The target is a nucleotidyltransferase domain-containing protein from an Actinomycetes bacterium.

Target sequence: MEIAFGPVPLLKAAFEHISGVEAAAIFGSWAHRTLGRPGAPPADIDVLVVGTPDPAQIYDACSRVGATLRRQVNPTILTSHEWNQRTPFLDEVRRGGLLAIAGNLDEDSKE

Starting nanobody, numbered sequentially along the chain: DVQLVESGGGLVQPGGSLRLSCAASESIFRFSAMAWYRQGPGEQRELVAVILNGGNTWYADSVKGRFTISRDNAKNMVYLLMSNLRPEDTAVYYCNRLGLEPWGQGTQVTVSS

Backbone model:
């Protein structure tokens, strides 16, 4: 039995019933540090949400998880069209690694 | 409904500074990645800077150290402070959610001696 630990299981559960979430992941310094096994996490948790969810539901879910973790959880919402663009910024996000919360963000995310 | 208005462009000498402003509707701005793009004459539009909802930023190498993106979430405003401007920074500057269409009118920045 995998025991839930840290922000991924909490965010998975919080997002499970929000309609319009096509995919979501933790990215940035938290994802970079915690790919594999978690260590001491950064203060903030950056979450990418792709789709067309109600932003209020995303904010509320992130606030509840943040309260539980005693960390600020910062969502950023992109449409699928926005996420699928090949820009230097999004390429860096993909390259830095993603901790999946929902769906599959990027089949090109190889590392 | 007007969704994005860029302003603050103008004519400036090399080495000068300008501050661009972008007013966005709440529906565009809320929890978004906001960005500045620019398009020079005969060039493709290029991404210049990004600011995430939580304040993290990204800059293109060509402007890193000279440009600063910021946002005011209470006012739905995004800014681009451009310092040490060079002739190659001459372009129409656009603000938007990352890659959203259609684009606004933009604001012209011209760096010329």

All structures and binding effects here are computed estimates, and none has been tested experimentally.

The first variant, A33->D with N53->L, is far inferior by the score to the starting design, which remains the template. In the template, binder A33 in CDR1 grazes target strand residues T76 and L78, and binder N53 in CDR2 hydrogen-bonds to the backbone of target P75. The variant cannot be placed reliably. Aspartate may be costly to bury beside a leucine, and the side chain of L53 cannot form hydrogen bonds.

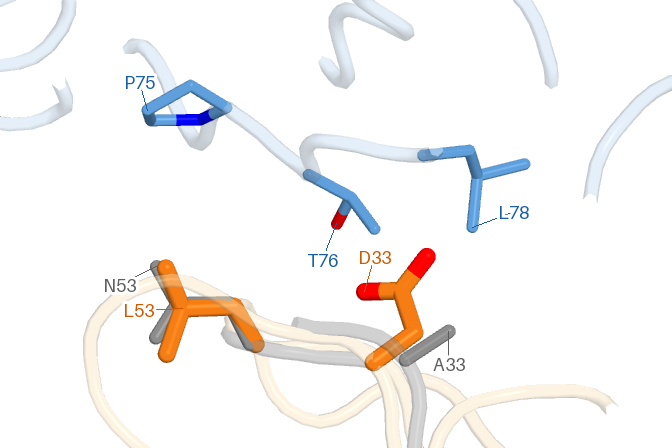
N53->L and A33->D laid onto the template's pose near target P75, T76 and L78, with old side chains gray, new ones orange and target residues blue. These views use one predicted model apiece and draw its polar contacts as dashes; the text goes by what most predictions agree on, which may be fewer bonds.

Combining N56->S with L98->G underperforms heavily in silico. Binder N56 in CDR2 hydrogen-bonds to target D46, while binder L98 in CDR3 rests against target helix residues F89 and L90. No dependable complex emerges after the replacements. Glycine would leave that hydrophobic patch uncovered, and serine may be too short to reach the aspartate.

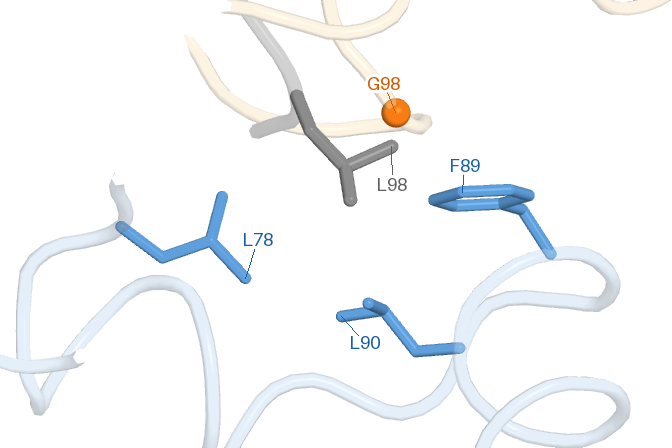
L98->G with target L78, F89 and L90.

The pair F31->L and L52->F is also far inferior by the score. Binder F31 in CDR1 lies against target P55, Y59 and I77 and pairs with I77 through the backbone, and binder L52 in CDR2 meets target F27 and F89. The variant's binding mode is unresolved. Both positions stay hydrophobic, so shape may matter more than greasiness alone.

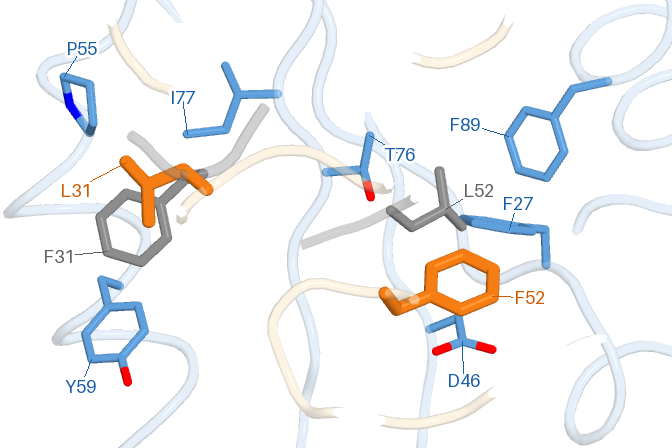
F31->L and L52->F with target F27, D46, P55, Y59, T76, I77 and F89.

With R97->Y and L98->R, the design underperforms by a wide margin in silico. The template's R97 in CDR3 forms a salt bridge with target helix residue E82, and its L98 covers target F89 and L90. The variant finds no trustworthy placement. Moving the arginine along by one residue plausibly takes the charge from its partner and directs it at a nonpolar surface.

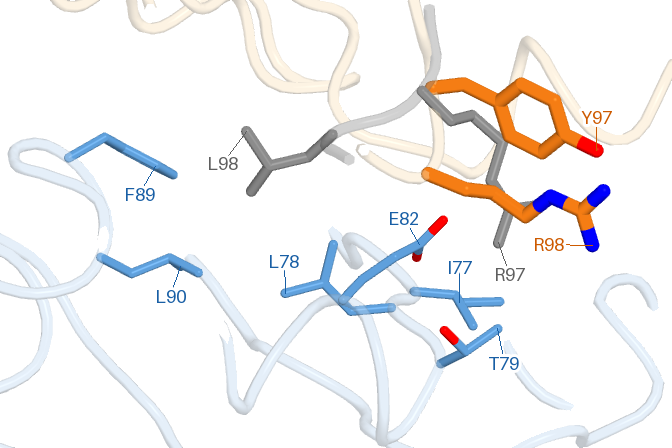
L98->R and R97->Y laid onto the template's pose near target I77, L78, T79, E82, F89 and L90.

The variant carrying R30->G and G99->D is superior by the score and becomes the template. Binder position 30 in CDR1 makes no lasting contact as either arginine or glycine. In CDR3, G99 only brushes target H81 and Q85, whereas D99 settles against Q85, a polar loop residue suited to a polar neighbor. That contact may explain the gain, although altered loop flexibility or overall charge could contribute.

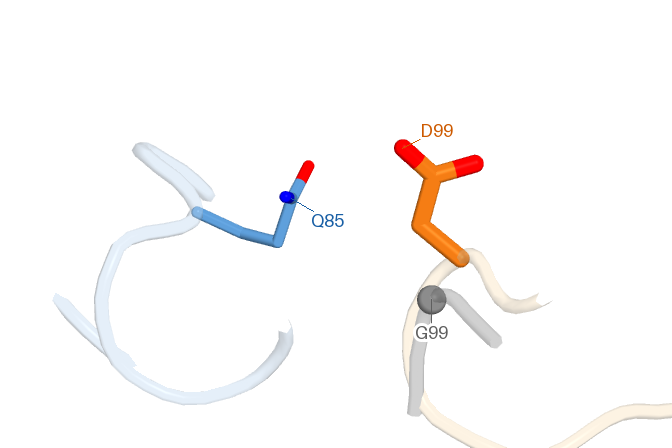
G99->D with target Q85.

Introducing L52->Y and L98->W gives a design far inferior by the score. In the new template, binder L52 touches target T76 and F89, and binder L98 nestles among target L78, F89 and L90. The variant has no credible bound arrangement. Both leucines adjoin the same target phenylalanine, and larger rings may overcrowd it.

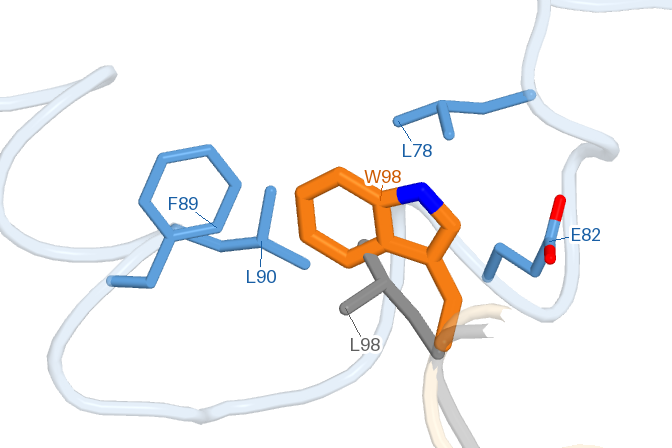
L98->W laid onto the template's pose near target L78, E82, F89 and L90.

The replacements L98->R and D99->S underperform sharply in silico. They alter the binder residues facing the target's L78, F89 and L90 patch and its Q85, and the resulting complex is too uncertain to interpret. This time the binder retains R97, so losing that residue is not required for a large drop when arginine occupies position 98.

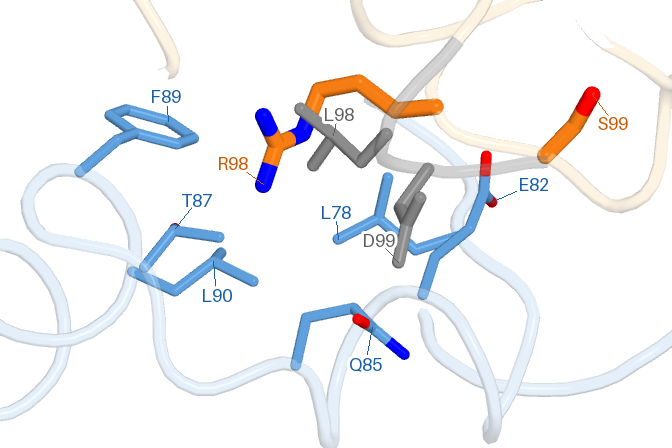
L98->R and D99->S laid onto the template's pose near target L78, E82, Q85, T87, F89 and L90.

Pairing L98->N with D99->S is likewise far inferior by the score. The same template contacts are at stake, and again no reliable placement results. Asparagine is close to leucine in size, but its amide suits a hydrophobic patch poorly. Because this variant and the previous one share D99->S, the serine could also be responsible.

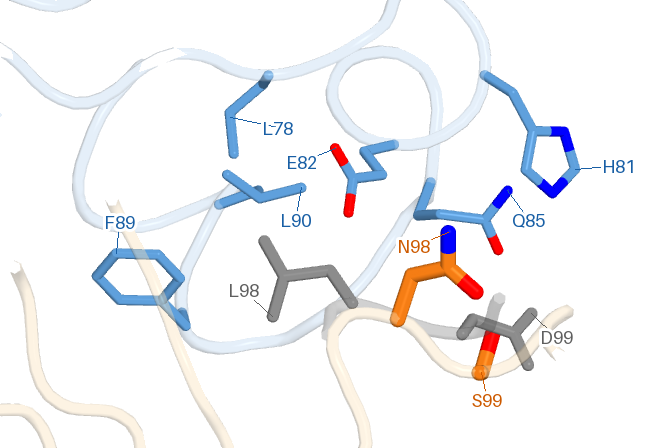
L98->N and D99->S laid onto the template's pose near target L78, H81, E82, Q85, F89 and L90.

Together, S32->G and N56->M outperform the template in silico, and both are carried forward. Binder S32 in CDR1 only skims target T76 and I77, while G32 forms a backbone-to-backbone hydrogen bond with I77. Glycine may let the loop approach the target strand more closely. Binder M56 trades the asparagine's hydrogen bond with target D46 for close contact with both D46 and F27, whose ring suits a flexible nonpolar chain. Either replacement could supply the gain.

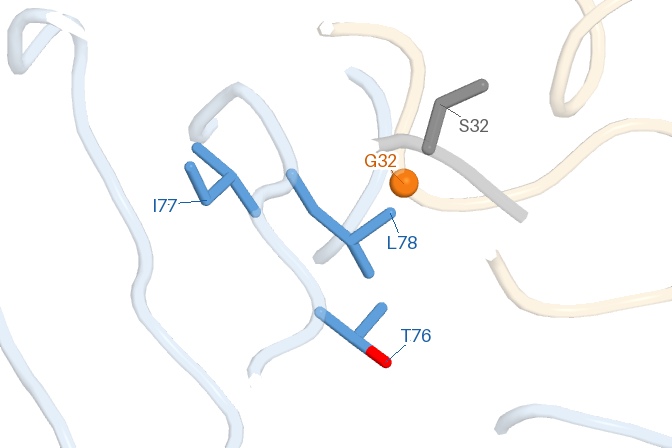
S32->G with target T76, I77 and L78.

The variant with G32->H and L52->V is inferior by the score. Binder H32 leans on target I77 and hydrogen-bonds to its backbone, but the glycine's main-chain pairing is gone. Binder V52 keeps the leucine's contacts with target F27, T76 and F89, while M56 loses touch with target D46. A side chain at position 32 may disturb the fit along the strand, or valine may fill its space less fully.

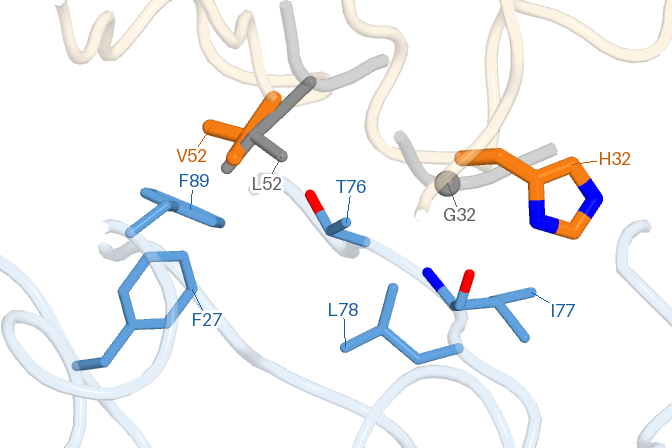
L52->V and G32->H with target F27, T76, I77, L78 and F89.

With A33->L and N53->F, the design is about level by the score, and the template is retained. Binder L33 reaches target L78 and F89, where alanine only grazes L78. Binder N53, which in this template hydrogen-bonds to target helix residue Y59, gives way to a phenylalanine resting against that tyrosine. The added nonpolar contact may be offset by losing this hydrogen bond and the contact between binder M56 and target D46.

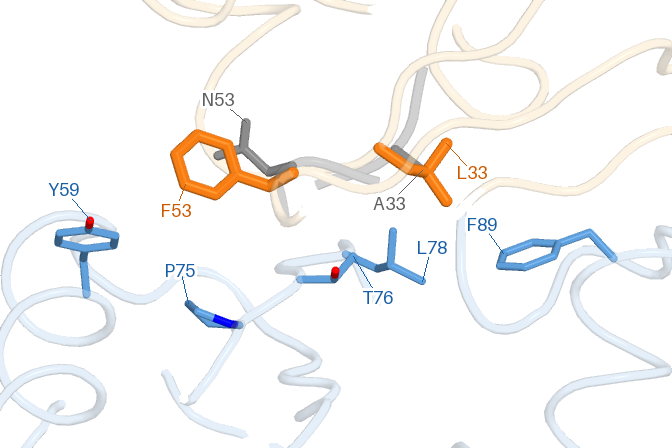
N53->F and A33->L with target Y59, P75, T76, L78 and F89.

The combination of L52->Y and L100->N underperforms severely in silico. Binder L52 sits among target F27, T76 and F89, and binder L100 in CDR3 lies along target helix residues H81 and E82. The variant cannot be positioned with confidence. Every variant with a ring at position 52 has behaved this way, suggesting limited room, although the loss of L100 may matter too.

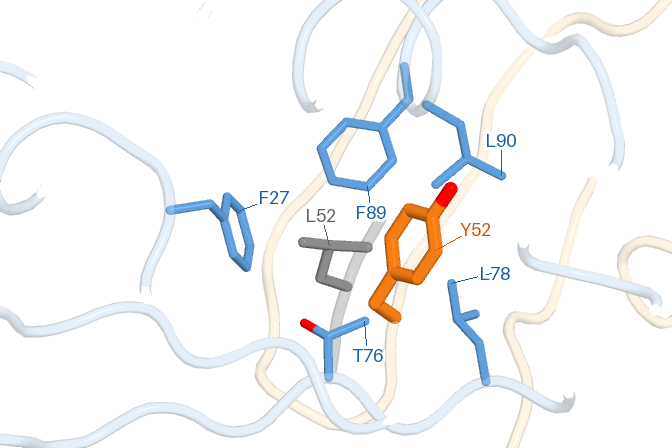
L52->Y with target F27, T76, L78, F89 and L90.

Making F29->H and L98->F leaves the design far inferior by the score. Binder F29 in CDR1 rests against target Y59, a contact the more polar histidine does not sustain. Binder F98 keeps target L78 and L90 and reaches F89, but gives up E82. On either side, binder R97 loses its close packing with target E82 and D99 leaves target Q85. The ring may displace CDR3 despite having suitable chemistry.

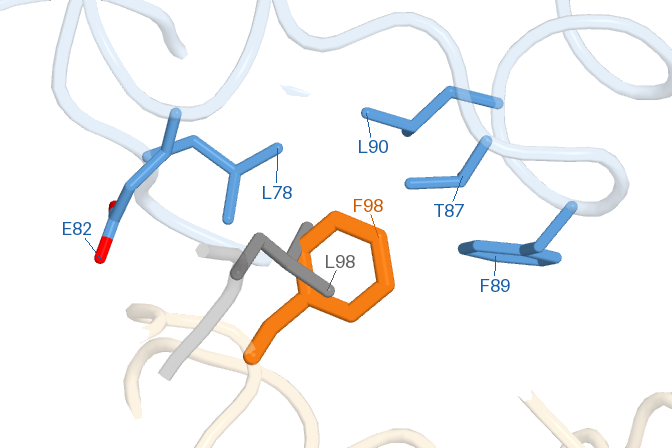
L98->F with target L78, E82, T87, F89 and L90.

The pair G32->S and D99->G, which restores two starting residues, underperforms in silico. Binder S32 touches target T76 and I77 and hydrogen-bonds to the I77 backbone, in place of the main-chain pairing. Binder G99 has no persistent contact where aspartate meets target Q85, and both R97 and L98 lose their packing against target E82. The result supports keeping G32 and D99 without separating their contributions.

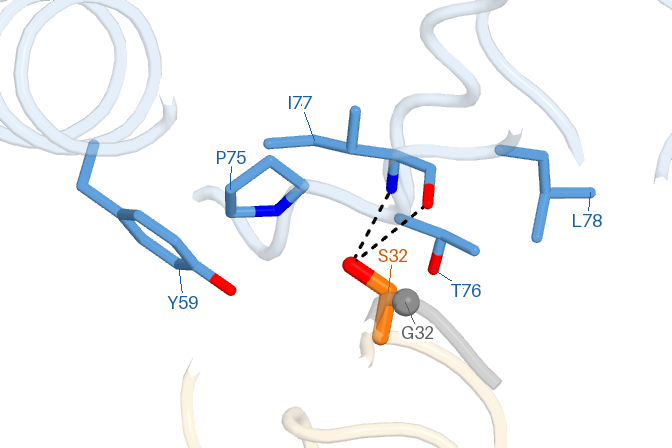
G32->S with target Y59, P75, T76, I77 and L78.

A variant bearing L98->Y and D99->G is far inferior by the score. Binder Y98 hydrogen-bonds to target loop residue T87 and lies against F89 and L90, but abandons the leucine's contacts with L78 and E82. Binder G99 again loses target Q85, and the packing of binder M56 against target D46 and of R97 against E82 also lapses. The drop exceeds that of the previous variant, which shares D99->G, suggesting that tyrosine fits poorly despite its new hydrogen bond.

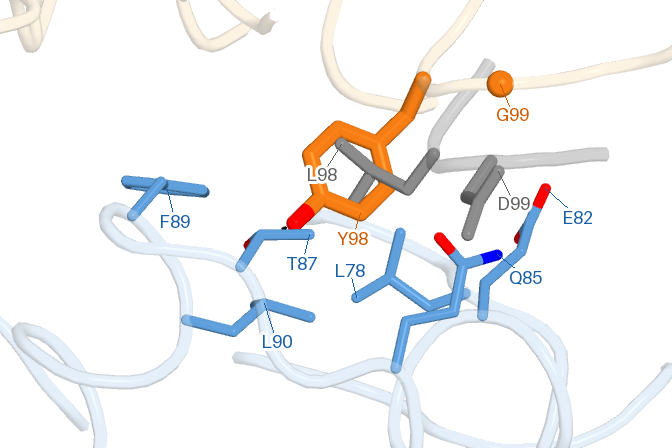
L98->Y and D99->G with target L78, E82, Q85, T87, F89 and L90.

In silico, A33->W with L52->M underperforms greatly. Binder W33 spreads across target T76, L78 and F89, well beyond the alanine's reach, while M52 keeps target F27 and F89 but loses T76. Elsewhere, binder M56, R97 and D99 lose their packing against target D46, E82 and Q85, respectively. Since leucine at position 33 appears tolerable, the larger tryptophan may be wedging the surfaces apart, though methionine could share the blame.

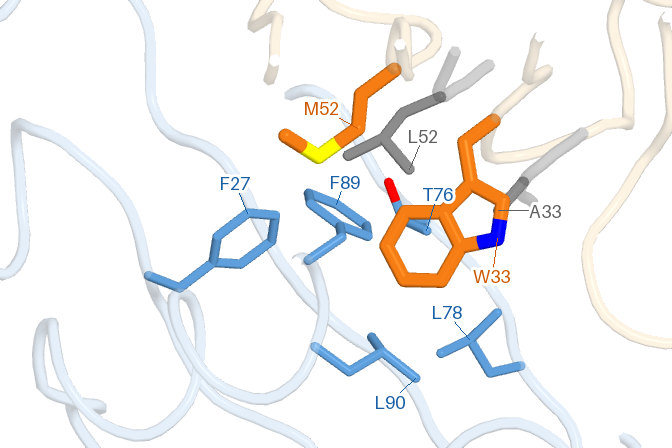
L52->M and A33->W with target F27, T76, L78, F89 and L90.

The replacements F31->Y and V50->Y yield a design far inferior by the score. In this template, binder F31 makes only glancing contact with target I77, while V50 in CDR2 abuts target F89. No convincing complex is obtained. Crowding of F89 by the much larger residue at position 50 is a plausible cause, but an effect of the added hydroxyl at position 31 cannot be excluded.

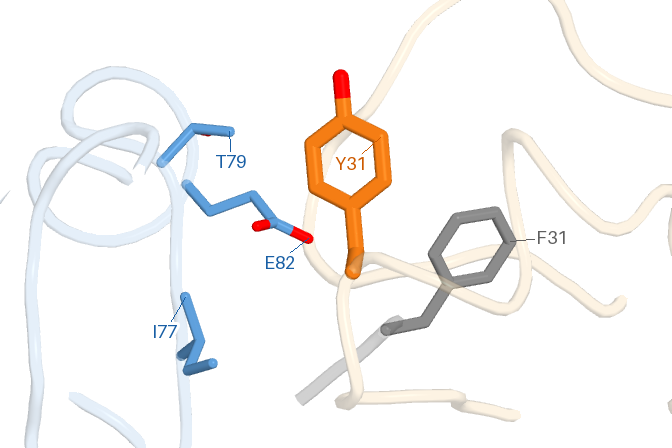
F31->Y laid onto the template's pose near target I77, T79 and E82.

With G32->D and L100->F, the design underperforms in silico. Binder D32 hydrogen-bonds to target Y59 and the I77 backbone and touches T76 and I77, yet it too forfeits the main-chain pairing. Binder F100 merely brushes target H81, where leucine lies against H81 and E82, and binder R97 loses its packing with E82. The new polar contacts apparently do not make up for the looser fit along the helix and the altered strand pairing.

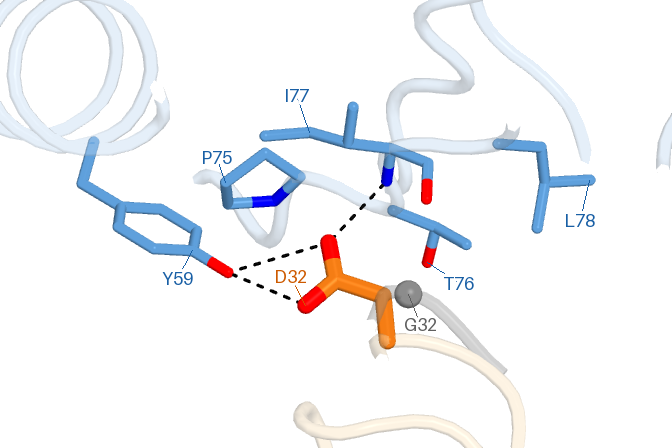
G32->D with target Y59, P75, T76, I77 and L78.

Combining N53->E with L98->V is far inferior by the score. In the template, binder N53 hydrogen-bonds to target Y59, and binder L98 contacts target L78, E82 and L90. The variant's placement is indeterminate. Valine may be too short to fill the leucine's space, and glutamate adds length and charge at a site that accommodates neutral asparagine and, apparently, phenylalanine.

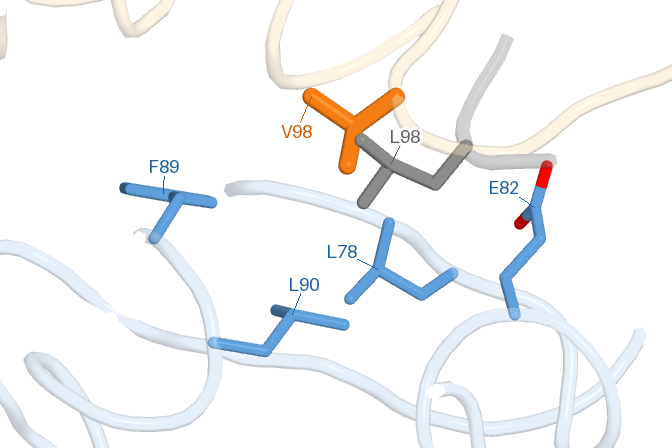
L98->V with target L78, E82, F89 and L90.

The best design overall carries R30->G, S32->G, N56->M and G99->D. It is far superior to the starting design by the score, and its predicted interface is moderately confident.

Final sequence: DVQLVESGGGLVQPGGSLRLSCAASESIFGFGAMAWYRQGPGEQRELVAVILNGGMTWYADSVKGRFTISRDNAKNMVYLLMSNLRPEDTAVYYCNRLDLEPWGQGTQVTVSS

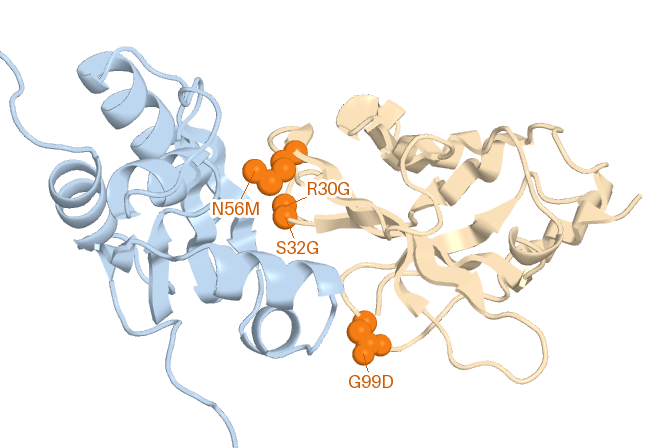
The final complex, with the target pale blue, the binder pale orange and the side chains that differ from the start as orange spheres.

The predictions favor a binder that covers the target's hydrophobic surface at F27, L78, F89 and L90 with closely fitting side chains. Binder V50, L52 and L98 supply aliphatic groups, and M56 reaches target F27 and D46. Binder W58, which is never varied, lies against target P88 and F89 and hydrogen-bonds to E92. Leucine looks especially important at position 98, where every variant with a smaller, polar, charged or aromatic residue fares far worse.

Around this core, the models favor glycine at binder position 32 for backbone pairing with target I77, and F29 and N53 beside target Y59. In CDR3 they favor R97 for the salt bridge with target E82, D99 against target Q85, and L100 along target H81 and E82. These preferences are inferences, since replacements are always made in pairs.

The predictions argue against rings at binder positions 50, 52 and 98, side chains at 32, aspartate or tryptophan at 33, and glutamate at 53. They give little reward for extra local contacts when these come at the expense of the backbone pairing with target I77 or the fit of CDR3 against target E82 and Q85.